# Side-chain changes in a minibinder for a Pseudomonas aeruginosa SAVED domain protein

The target was a SAVED domain-containing protein from Pseudomonas aeruginosa.

Target sequence: MALSTFPPRPTPAHMREASTENTLSLVDRFEGRHLREGVTWGELKAPVVDFLKARLSEEPVMRLFLETHSSVAFLAGSALRFKDGADVEIVQRGDRNPGIVWNSNDGCDGLPPVITSETVGIGKDIALAVGLTRDPTKMVMDYVAKCLPEVGAIVHVAPADGFSQRAIAGGQHAASVAAAISEAVRAIRQPGATVHIFLVAPNAFSFMLGQQAEAMGKCIPYEFDFSGQIDGSYQATFNI

Starting minibinder: GVEPEYDEERDEVYFSVEGVDFVVRLRGGLFVLSFDGYKIFIPYVSSASASNLWELFLENLPEVLRRARDSLEELRRR

In silico complex, binder last:
Amino acid sequence: MALSTFPPRPTPAHMREASTENTLSLVDRFEGRHLREGVTWGELKAPVVDFLKARLSEEPVMRLFLETHSSVAFLAGSALRFKDGADVEIVQRGDRNPGIVWNSNDGCDGLPPVITSETVGIGKDIALAVGLTRDPTKMVMDYVAKCLPEVGAIVHVAPADGFSQRAIAGGQHAASVAAAISEAVRAIRQPGATVHIFLVAPNAFSFMLGQQAEAMGKCIPYEFDFSGQIDGSYQATFNI
Amino acid sequence: GVEPEYDEERDEVYFSVEGVDFVVRLRGGLFVLSFDGYKIFIPYVSSASASNLWELFLENLPEVLRRARDSLEELRRR
Repeated sequence: MALSTFPPRPTPAHMREASTENTLSLVDRFEGRHLREGVTWGELKAPVVDFLKARLSEEPVMRLFLETHSSVAFLAGSALRFKDGADVEIVQRGDRNPGIVWNSNDGCDGLPPVITSETVGIGKDIALAVGLTRDPTKMVMDYVAKCLPEVGAIVHVAPADGFSQRAIAGGQHAASVAAAISEAVRAIRQPGATVHIFLVAPNAFSFMLGQQAEAMGKCIPYEFDFSGQIDGSYQATFNI
Repeated sequence: GVEPEYDEERDEVYFSVEGVDFVVRLRGGLFVLSFDGYKIFIPYVSSASASNLWELFLENLPEVLRRARDSLEELRRR
């Protein structure tokens, strides 16, 4: 099964290519990294969810190629919940490796994440800043201060061993980090609060955090806006 | 050393490190350490039949202290 918002790289030689029936490409909705004029993030939600739910009803055991924006990877995870019988393994692509299969039981474990929060206002909402490959803290704090007065707390997530492309060892480690984040959010979340999610992480991790979305309540993932503005900024995508 | 205190009525542990006072509560599988407007979320390990905050805190004390000290150091760099 394949889901793309970027032109996909060739299927790894040792893996079977997804059939046309099991492929959803939204690449034509974008010019590079940016949505084409007149396209909204919100209108992408239904096609992605419908595609994944139809595949889940046919076969709950799946291998998924994700070549998407992080918010779409998160959405995909939210559509393929463990409680609905989904048993999904993600082909995680790297710079030197054509693909490694991640799943929650692959035995690739690692250290727990460093999770903290700080009060930034009186609002009930939470900003969740997940930094695994790079540190998003300054940019998220600046954006929240300017644009999200409803946020009262920022939850910061950092890898135990420093930010890098290898901060997450594999699927079991990713699943445990996602679960820990979900638990921390639940520990401080107020009824009716929205969790505003900012991800700088591998797609397979973003998917696994998406599988925690119901447990965190109402979630809105954000994308970094590369539209060529003076300052880079974030853009809300869809409600989950 | 550190001399933590347990408040049975509130189900809270109090301790101080480097002049900062922490309040510890359980939430699910986490210790939640609070000081001022900051919180630290620490997964705990239970290797015994420990079933309350005080017993779990004592079992995990070295890790709790390490995380508290690391967080204070990080905040001082800001």

Nothing was measured in the lab, so every structure and outcome here is a computed prediction.

## 1. Position 28

The first variant had glutamine in place of Gly28, a binder loop residue that only grazed the target's Glu183. Here's the takeaway for this change: predicted binding deteriorated sharply. No reliable complex emerged, and the starting design remained the baseline. The loop may have needed a backbone shape that glycine adopts easily and glutamine does not.

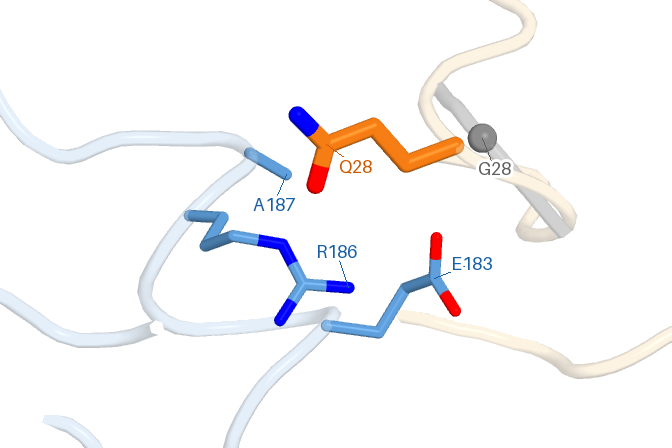
Glutamine in place of Gly28, overlaid on the baseline pose near Glu183, Arg186 and Ala187, with the old residue gray, the new one orange and target residues blue. Here and below, any dashes link polar atoms that lie close in one sampled model; the description keeps to bonds found in a majority of the models.

## 2. Position 37

Next came glutamate in place of the binder's Gly37, a loop residue whose backbone hydrogen-bonded to the target's Thr119. The prediction: a much worse binder. Its position on the target became uncertain, and the change was dropped. A negative charge close to the target's Glu118 was plausibly repelled.

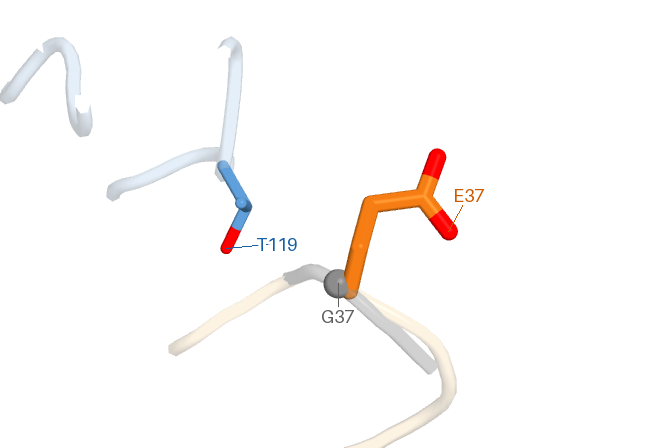
Glutamate in place of Gly37, overlaid on the baseline pose beside the target's Thr119.

## 3. Position 78

This variant had alanine in place of Arg78, the binder's last residue, which formed a salt bridge with the target's Glu118. The change likely disfavored complex formation, and strongly. With no dependable pose, it was discarded. Alanine has neither charge nor reach, so loss of the salt bridge was the probable cause.

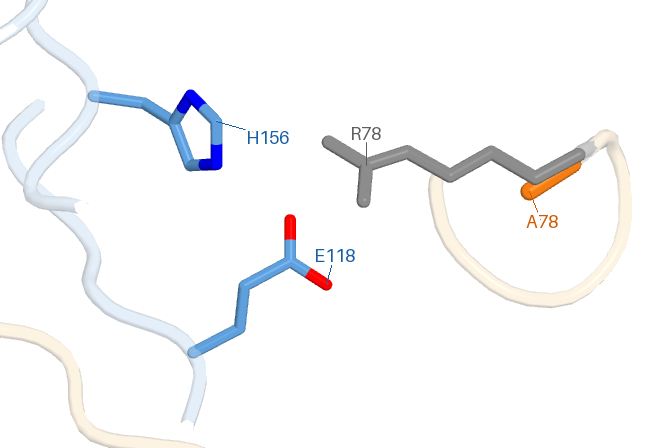
Alanine in place of Arg78, overlaid on the baseline pose near the target's Glu118 and His156.

## 4. Position 27

Threonine went in place of Arg27, which sat on the binder's third strand and rested against the target's Ala187. This change within the binding region had a roughly neutral influence on predicted binding, so the baseline stood. Threonine also rested on Ala187, suggesting that this small nonpolar contact needed neither arginine's length nor its charge.

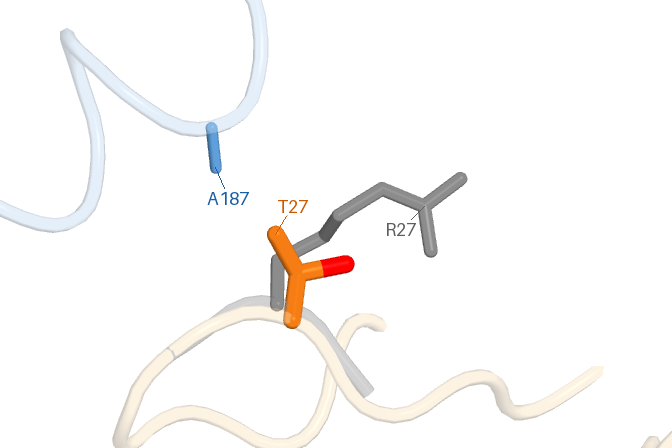
Threonine in place of Arg27, beside the target's Ala187.

## 5. Positions 40 and 41

The binder's fifth strand received leucine in place of Ile40 and tryptophan in place of Phe41. Ile40 had brushed the target's Ile115 and Thr116. Phe41 had paired its backbone with Ile115 and packed against Ile115, Thr116, Ser117, Ala184 and Ile188.

Taken together, the changes appeared to disfavor predicted binding heavily. No convincing complex formed, and neither was kept. Tryptophan may have overfilled the space between the target's strand and helix, though leucine could have contributed too.

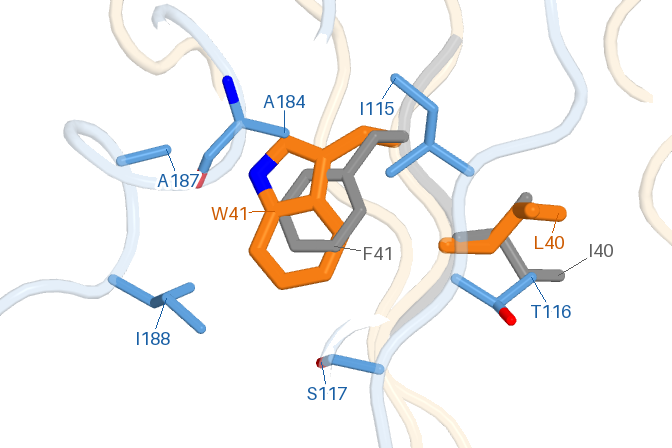
Leucine in place of Ile40 and tryptophan in place of Phe41, overlaid on the baseline pose by the target's Ile115, Thr116, Ser117, Ala184 and Ile188.

## 6. Position 78

Here leucine stood in place of the binder's Arg78, the salt-bridge partner of the target's Glu118. For this change, predicted binding was far lower. It gave no trustworthy pose and was dropped. Since leucine fared as poorly as alanine, nonpolar bulk apparently could not substitute for the positive charge.

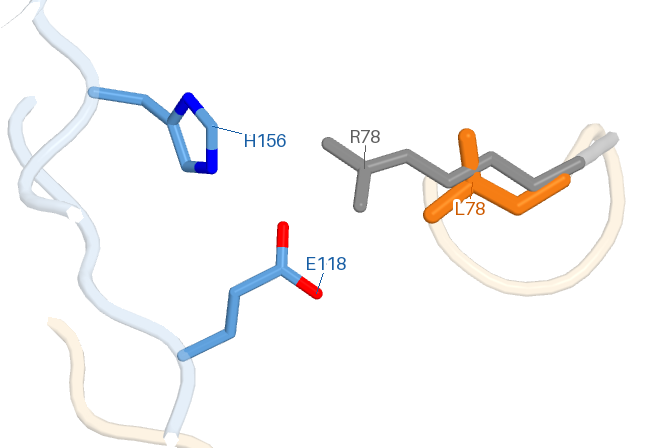
Leucine in place of Arg78, overlaid on the baseline pose near the target's Glu118 and His156.

## 7. Positions 39 and 41

This variant combined arginine in place of Lys39 with leucine in place of Phe41, both on the binder's fifth strand. Lys39 had paired its backbone with the target's Ser117 and leaned on Ile188, while Phe41 lay between Ile115 and the helix.

Here's the takeaway for the pair: predicted binding deteriorated badly. The binder could not be placed with confidence, and the baseline stayed. Leucine perhaps underfilled the ring's space, but its effect could not be separated from arginine's.

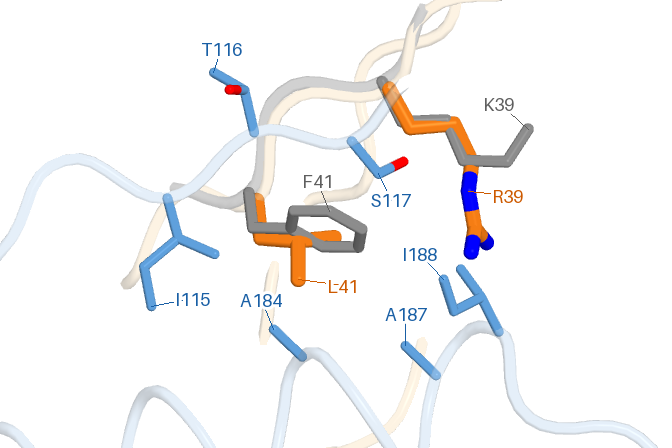
Arginine in place of Lys39 and leucine in place of Phe41, overlaid on the baseline pose by the target's Ile115, Ser117, Ala184 and Ile188.

## 8. Position 39

Histidine went in place of the binder's Lys39, the strand residue contacting the target's Ser117 and Ile188. The prediction: a better binder, which became the new baseline. His39 kept both the backbone hydrogen bond to Ser117 and the packing on Ile188, so the contacts did not explain the gain. A compact, mostly uncharged ring might suit that nonpolar neighbor better than lysine does.

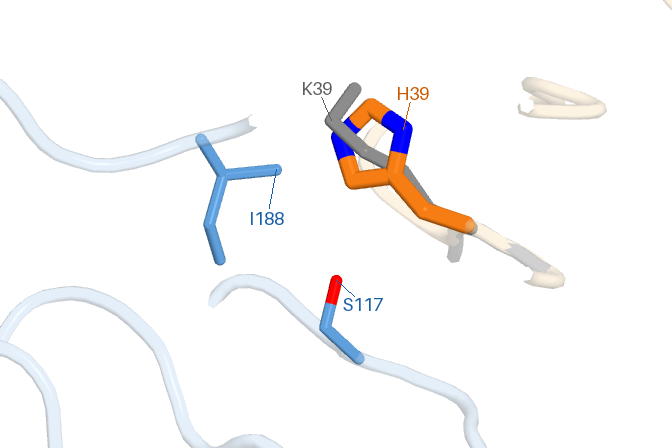
Histidine in place of Lys39, beside the target's Ser117 and Ile188.

## 9. Positions 43 and 67

Isoleucine went in place of Pro43 on the binder's fifth strand, and tryptophan in place of Arg67 on its helix. Pro43 had grazed the target's Pro112, and Arg67 had lightly touched Pro113, Val114 and Ile115. The pair likely disfavored complex formation by a wide margin and was not kept.

Ile43 packed on the target's Ala180, and Trp67 on Pro112, Pro113, Val114 and Ala160. However, the binder shifted, and its Arg78 lost the salt bridge to Glu118. The added bulk may have bought local contacts at the expense of the overall fit, though neither change could be blamed alone.

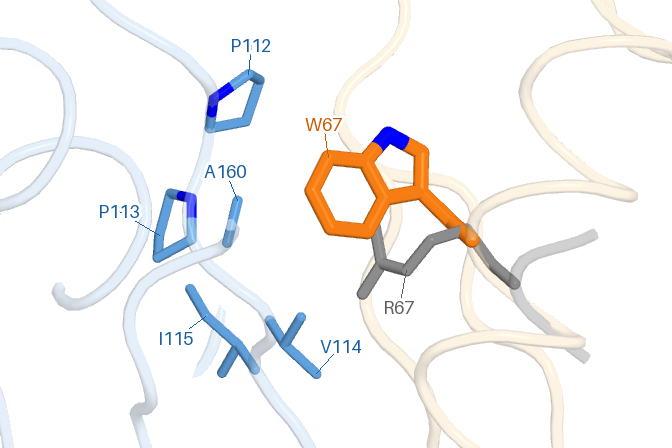
Tryptophan in place of Arg67, near the target's Pro112, Pro113, Val114, Ile115 and Ala160.

## 10. Position 37

This time lysine stood in place of Gly37, the binder loop residue hydrogen-bonded to the target's Thr119. The change had an essentially neutral influence on predicted binding and was not carried forward.

Lys37 kept the backbone pairing with Thr119, lost the other hydrogen bond to it, and packed and formed a salt bridge with Glu118. The binder's Arg67 also gained contacts with the target's Pro112 and Pro113, and its Glu74 with Val114, all without net benefit. Since a long side chain fitted here, glutamate's earlier trouble was probably its charge.

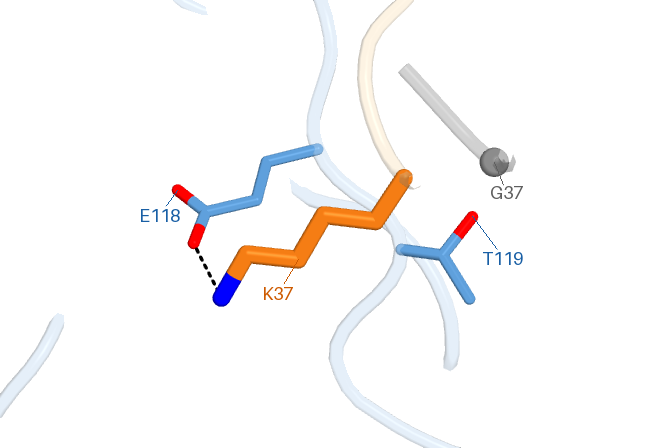
Lysine in place of Gly37, beside the target's Glu118 and Thr119.

## 11. Position 71

Tyrosine went in place of Ser71, a residue on the binder's helix that barely reached the target's Thr116. Taken on its own, this change appeared to favor predicted binding strongly, and it joined His39 in the baseline. Tyr71 packed against Thr116. Its ring probably spanned a gap that serine was too short to fill, letting the helix rest on the target's strand.

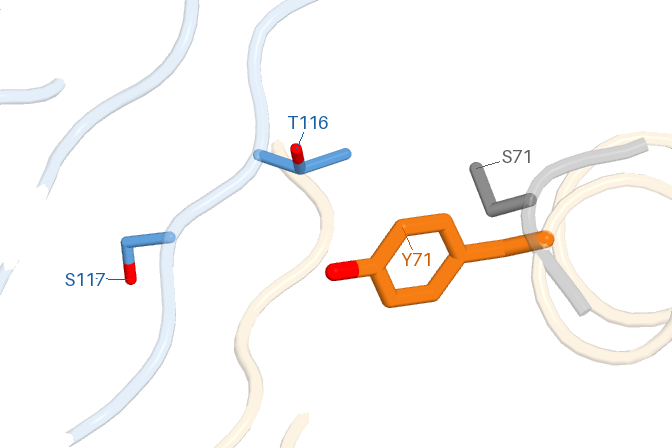
Tyrosine in place of Ser71, near the target's Thr116 and Ser117.

## 12. Positions 30 and 41

This variant had tyrosine in place of Leu30 and serine in place of Phe41. Leu30, on the binder's fourth strand, had packed on the target's Glu183 and Ala184, and Phe41 had touched Ala184, Ile188 and the strand opposite.

For this pair, predicted binding was much lower. No credible pose was found, and both changes were dropped. Serine presumably left a cavity, and tyrosine may have crowded the target's helix, but their shares were unknown.

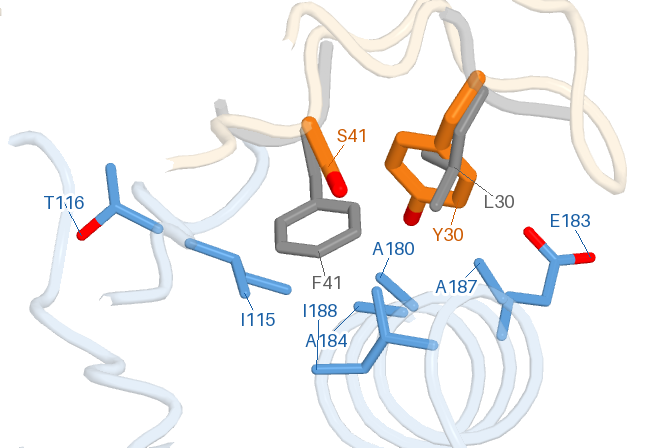
Tyrosine in place of Leu30 and serine in place of Phe41, overlaid on the baseline pose by the target's Ile115, Glu183, Ala184 and Ile188.

## 13. Positions 43 and 74

Valine went in place of the binder's Pro43, which had only skimmed the target's Pro112. Arginine went in place of Glu74, a binder helix residue with no consistent target contact. Here's the takeaway for the pair: predicted binding improved, and both changes entered the baseline.

Val43 packed on Pro112, while Arg74 just brushed the target's Val114. The binder's Ile40 and Arg67 settled against Thr116 and Val114 respectively, although His39 lost some packing on Ser117. Valine suits strands better than proline, and arginine may suit a site bearing Glu118, so either could have helped.

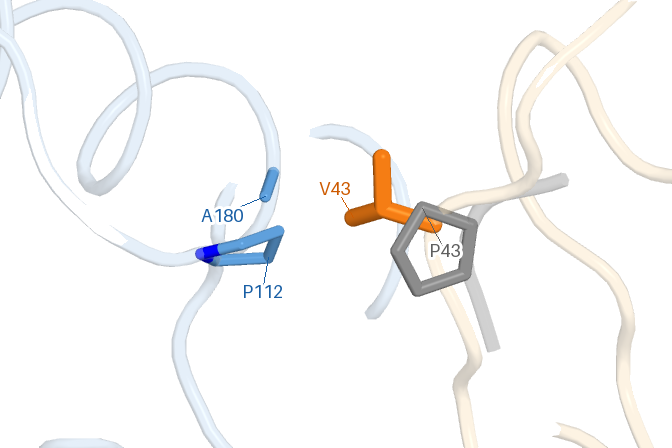
Valine in place of Pro43, near the target's Pro112 and Ala180.

## 14. Position 41

Tyrosine in place of the binder's Phe41 added one hydroxyl to the ring lying among the target's Ile115, Thr116, Ser117, Ala184 and Ile188. The prediction: a far worse binder, so phenylalanine stayed.

Tyr41 kept the old contacts and added a hydrogen bond to Ser117, but the binder moved and its His39 came off Ile188. The pocket seemed too snug to take the hydroxyl without disturbing neighboring contacts.

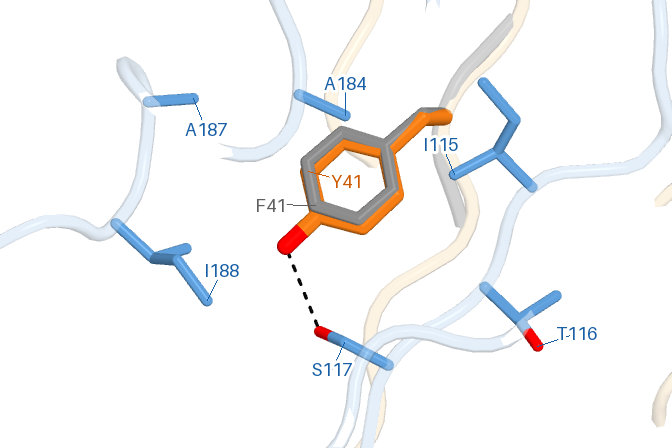
Tyrosine in place of Phe41, among the target's Ile115, Thr116, Ser117, Ala184, Ala187 and Ile188.

## 15. Positions 29 and 40

Lysine went in place of Gly29, a binder loop residue whose backbone hydrogen-bonded to the target's Glu183. Glutamate went in place of the binder's Ile40, which now packed on Thr116.

The pair likely disfavored complex formation severely. It produced no reliable pose and was discarded. Lysine could have strained the loop, or glutamate could have put a charge where nonpolar packing was needed, or both.

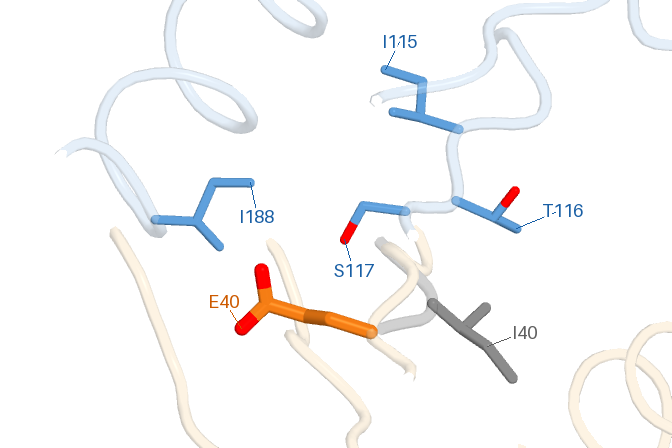
Glutamate in place of Ile40, overlaid on the baseline pose near the target's Ile115, Thr116, Ser117 and Ile188.

## 16. Position 30

Glutamate went in place of the binder's Leu30, which lay against the target's Glu183 and Ala184. This change within the binding region strongly disfavored predicted binding. No well-defined complex remained, and leucine was retained. Glutamate probably both removed nonpolar packing and set a negative charge beside Glu183.

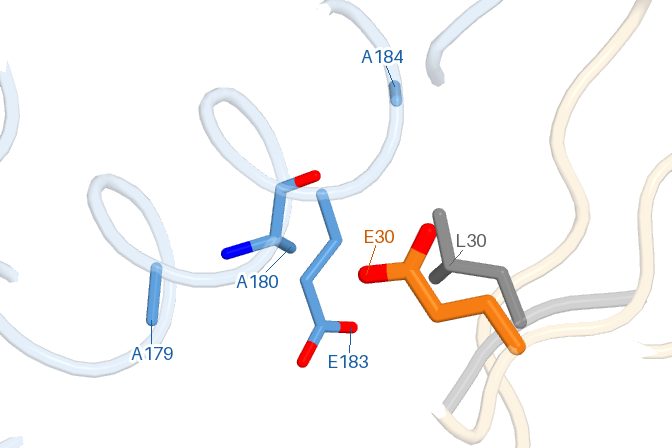
Glutamate in place of Leu30, overlaid on the baseline pose near the target's Ala179, Ala180, Glu183 and Ala184.

## What the target wants from a binder

The best design was variant 13, carrying His39, Val43, Tyr71 and Arg74. It had a confidently modelled interface and was predicted to bind far better than the start.

Final sequence: GVEPEYDEERDEVYFSVEGVDFVVRLRGGLFVLSFDGYHIFIVYVSSASASNLWELFLENLPEVLRRARDYLERLRRR

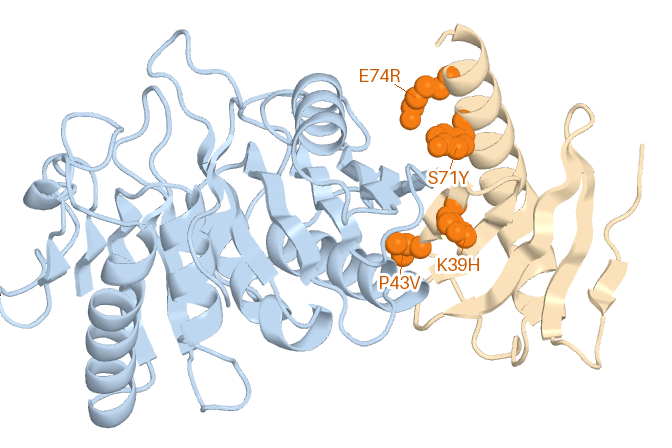
The final complex, with the target pale blue, the binder pale orange and the side chains that differ from the start shown as orange spheres.

The predictions favored a binder whose backbone at positions 37, 39 and 41 paired with the target's strand at Thr119, Ser117 and Ile115. Phe41 anchored the side-chain packing between that strand and the helix bearing Ala184 and Ile188. Every variant that replaced it fared much worse, though only tyrosine was tried alone.

Around that anchor, the predictions favored nonpolar Leu30 against the target's Glu183 and Ala184, histidine at 39 against Ile188, and positively charged Arg78 opposite Glu118. Tyrosine at 71, packed on Thr116, gave the largest gain. Val43 and Arg74 were favored as a pair, while position 27 tolerated threonine and position 37 tolerated lysine.

The predictions argued against acidic side chains near the target's Glu118 or Glu183, and against replacing the binder's Gly28. Gly29 and Ile40 also looked safest left alone, on weaker evidence from paired changes. Extra contacts did not pay off when they came with a shift in the binder's position.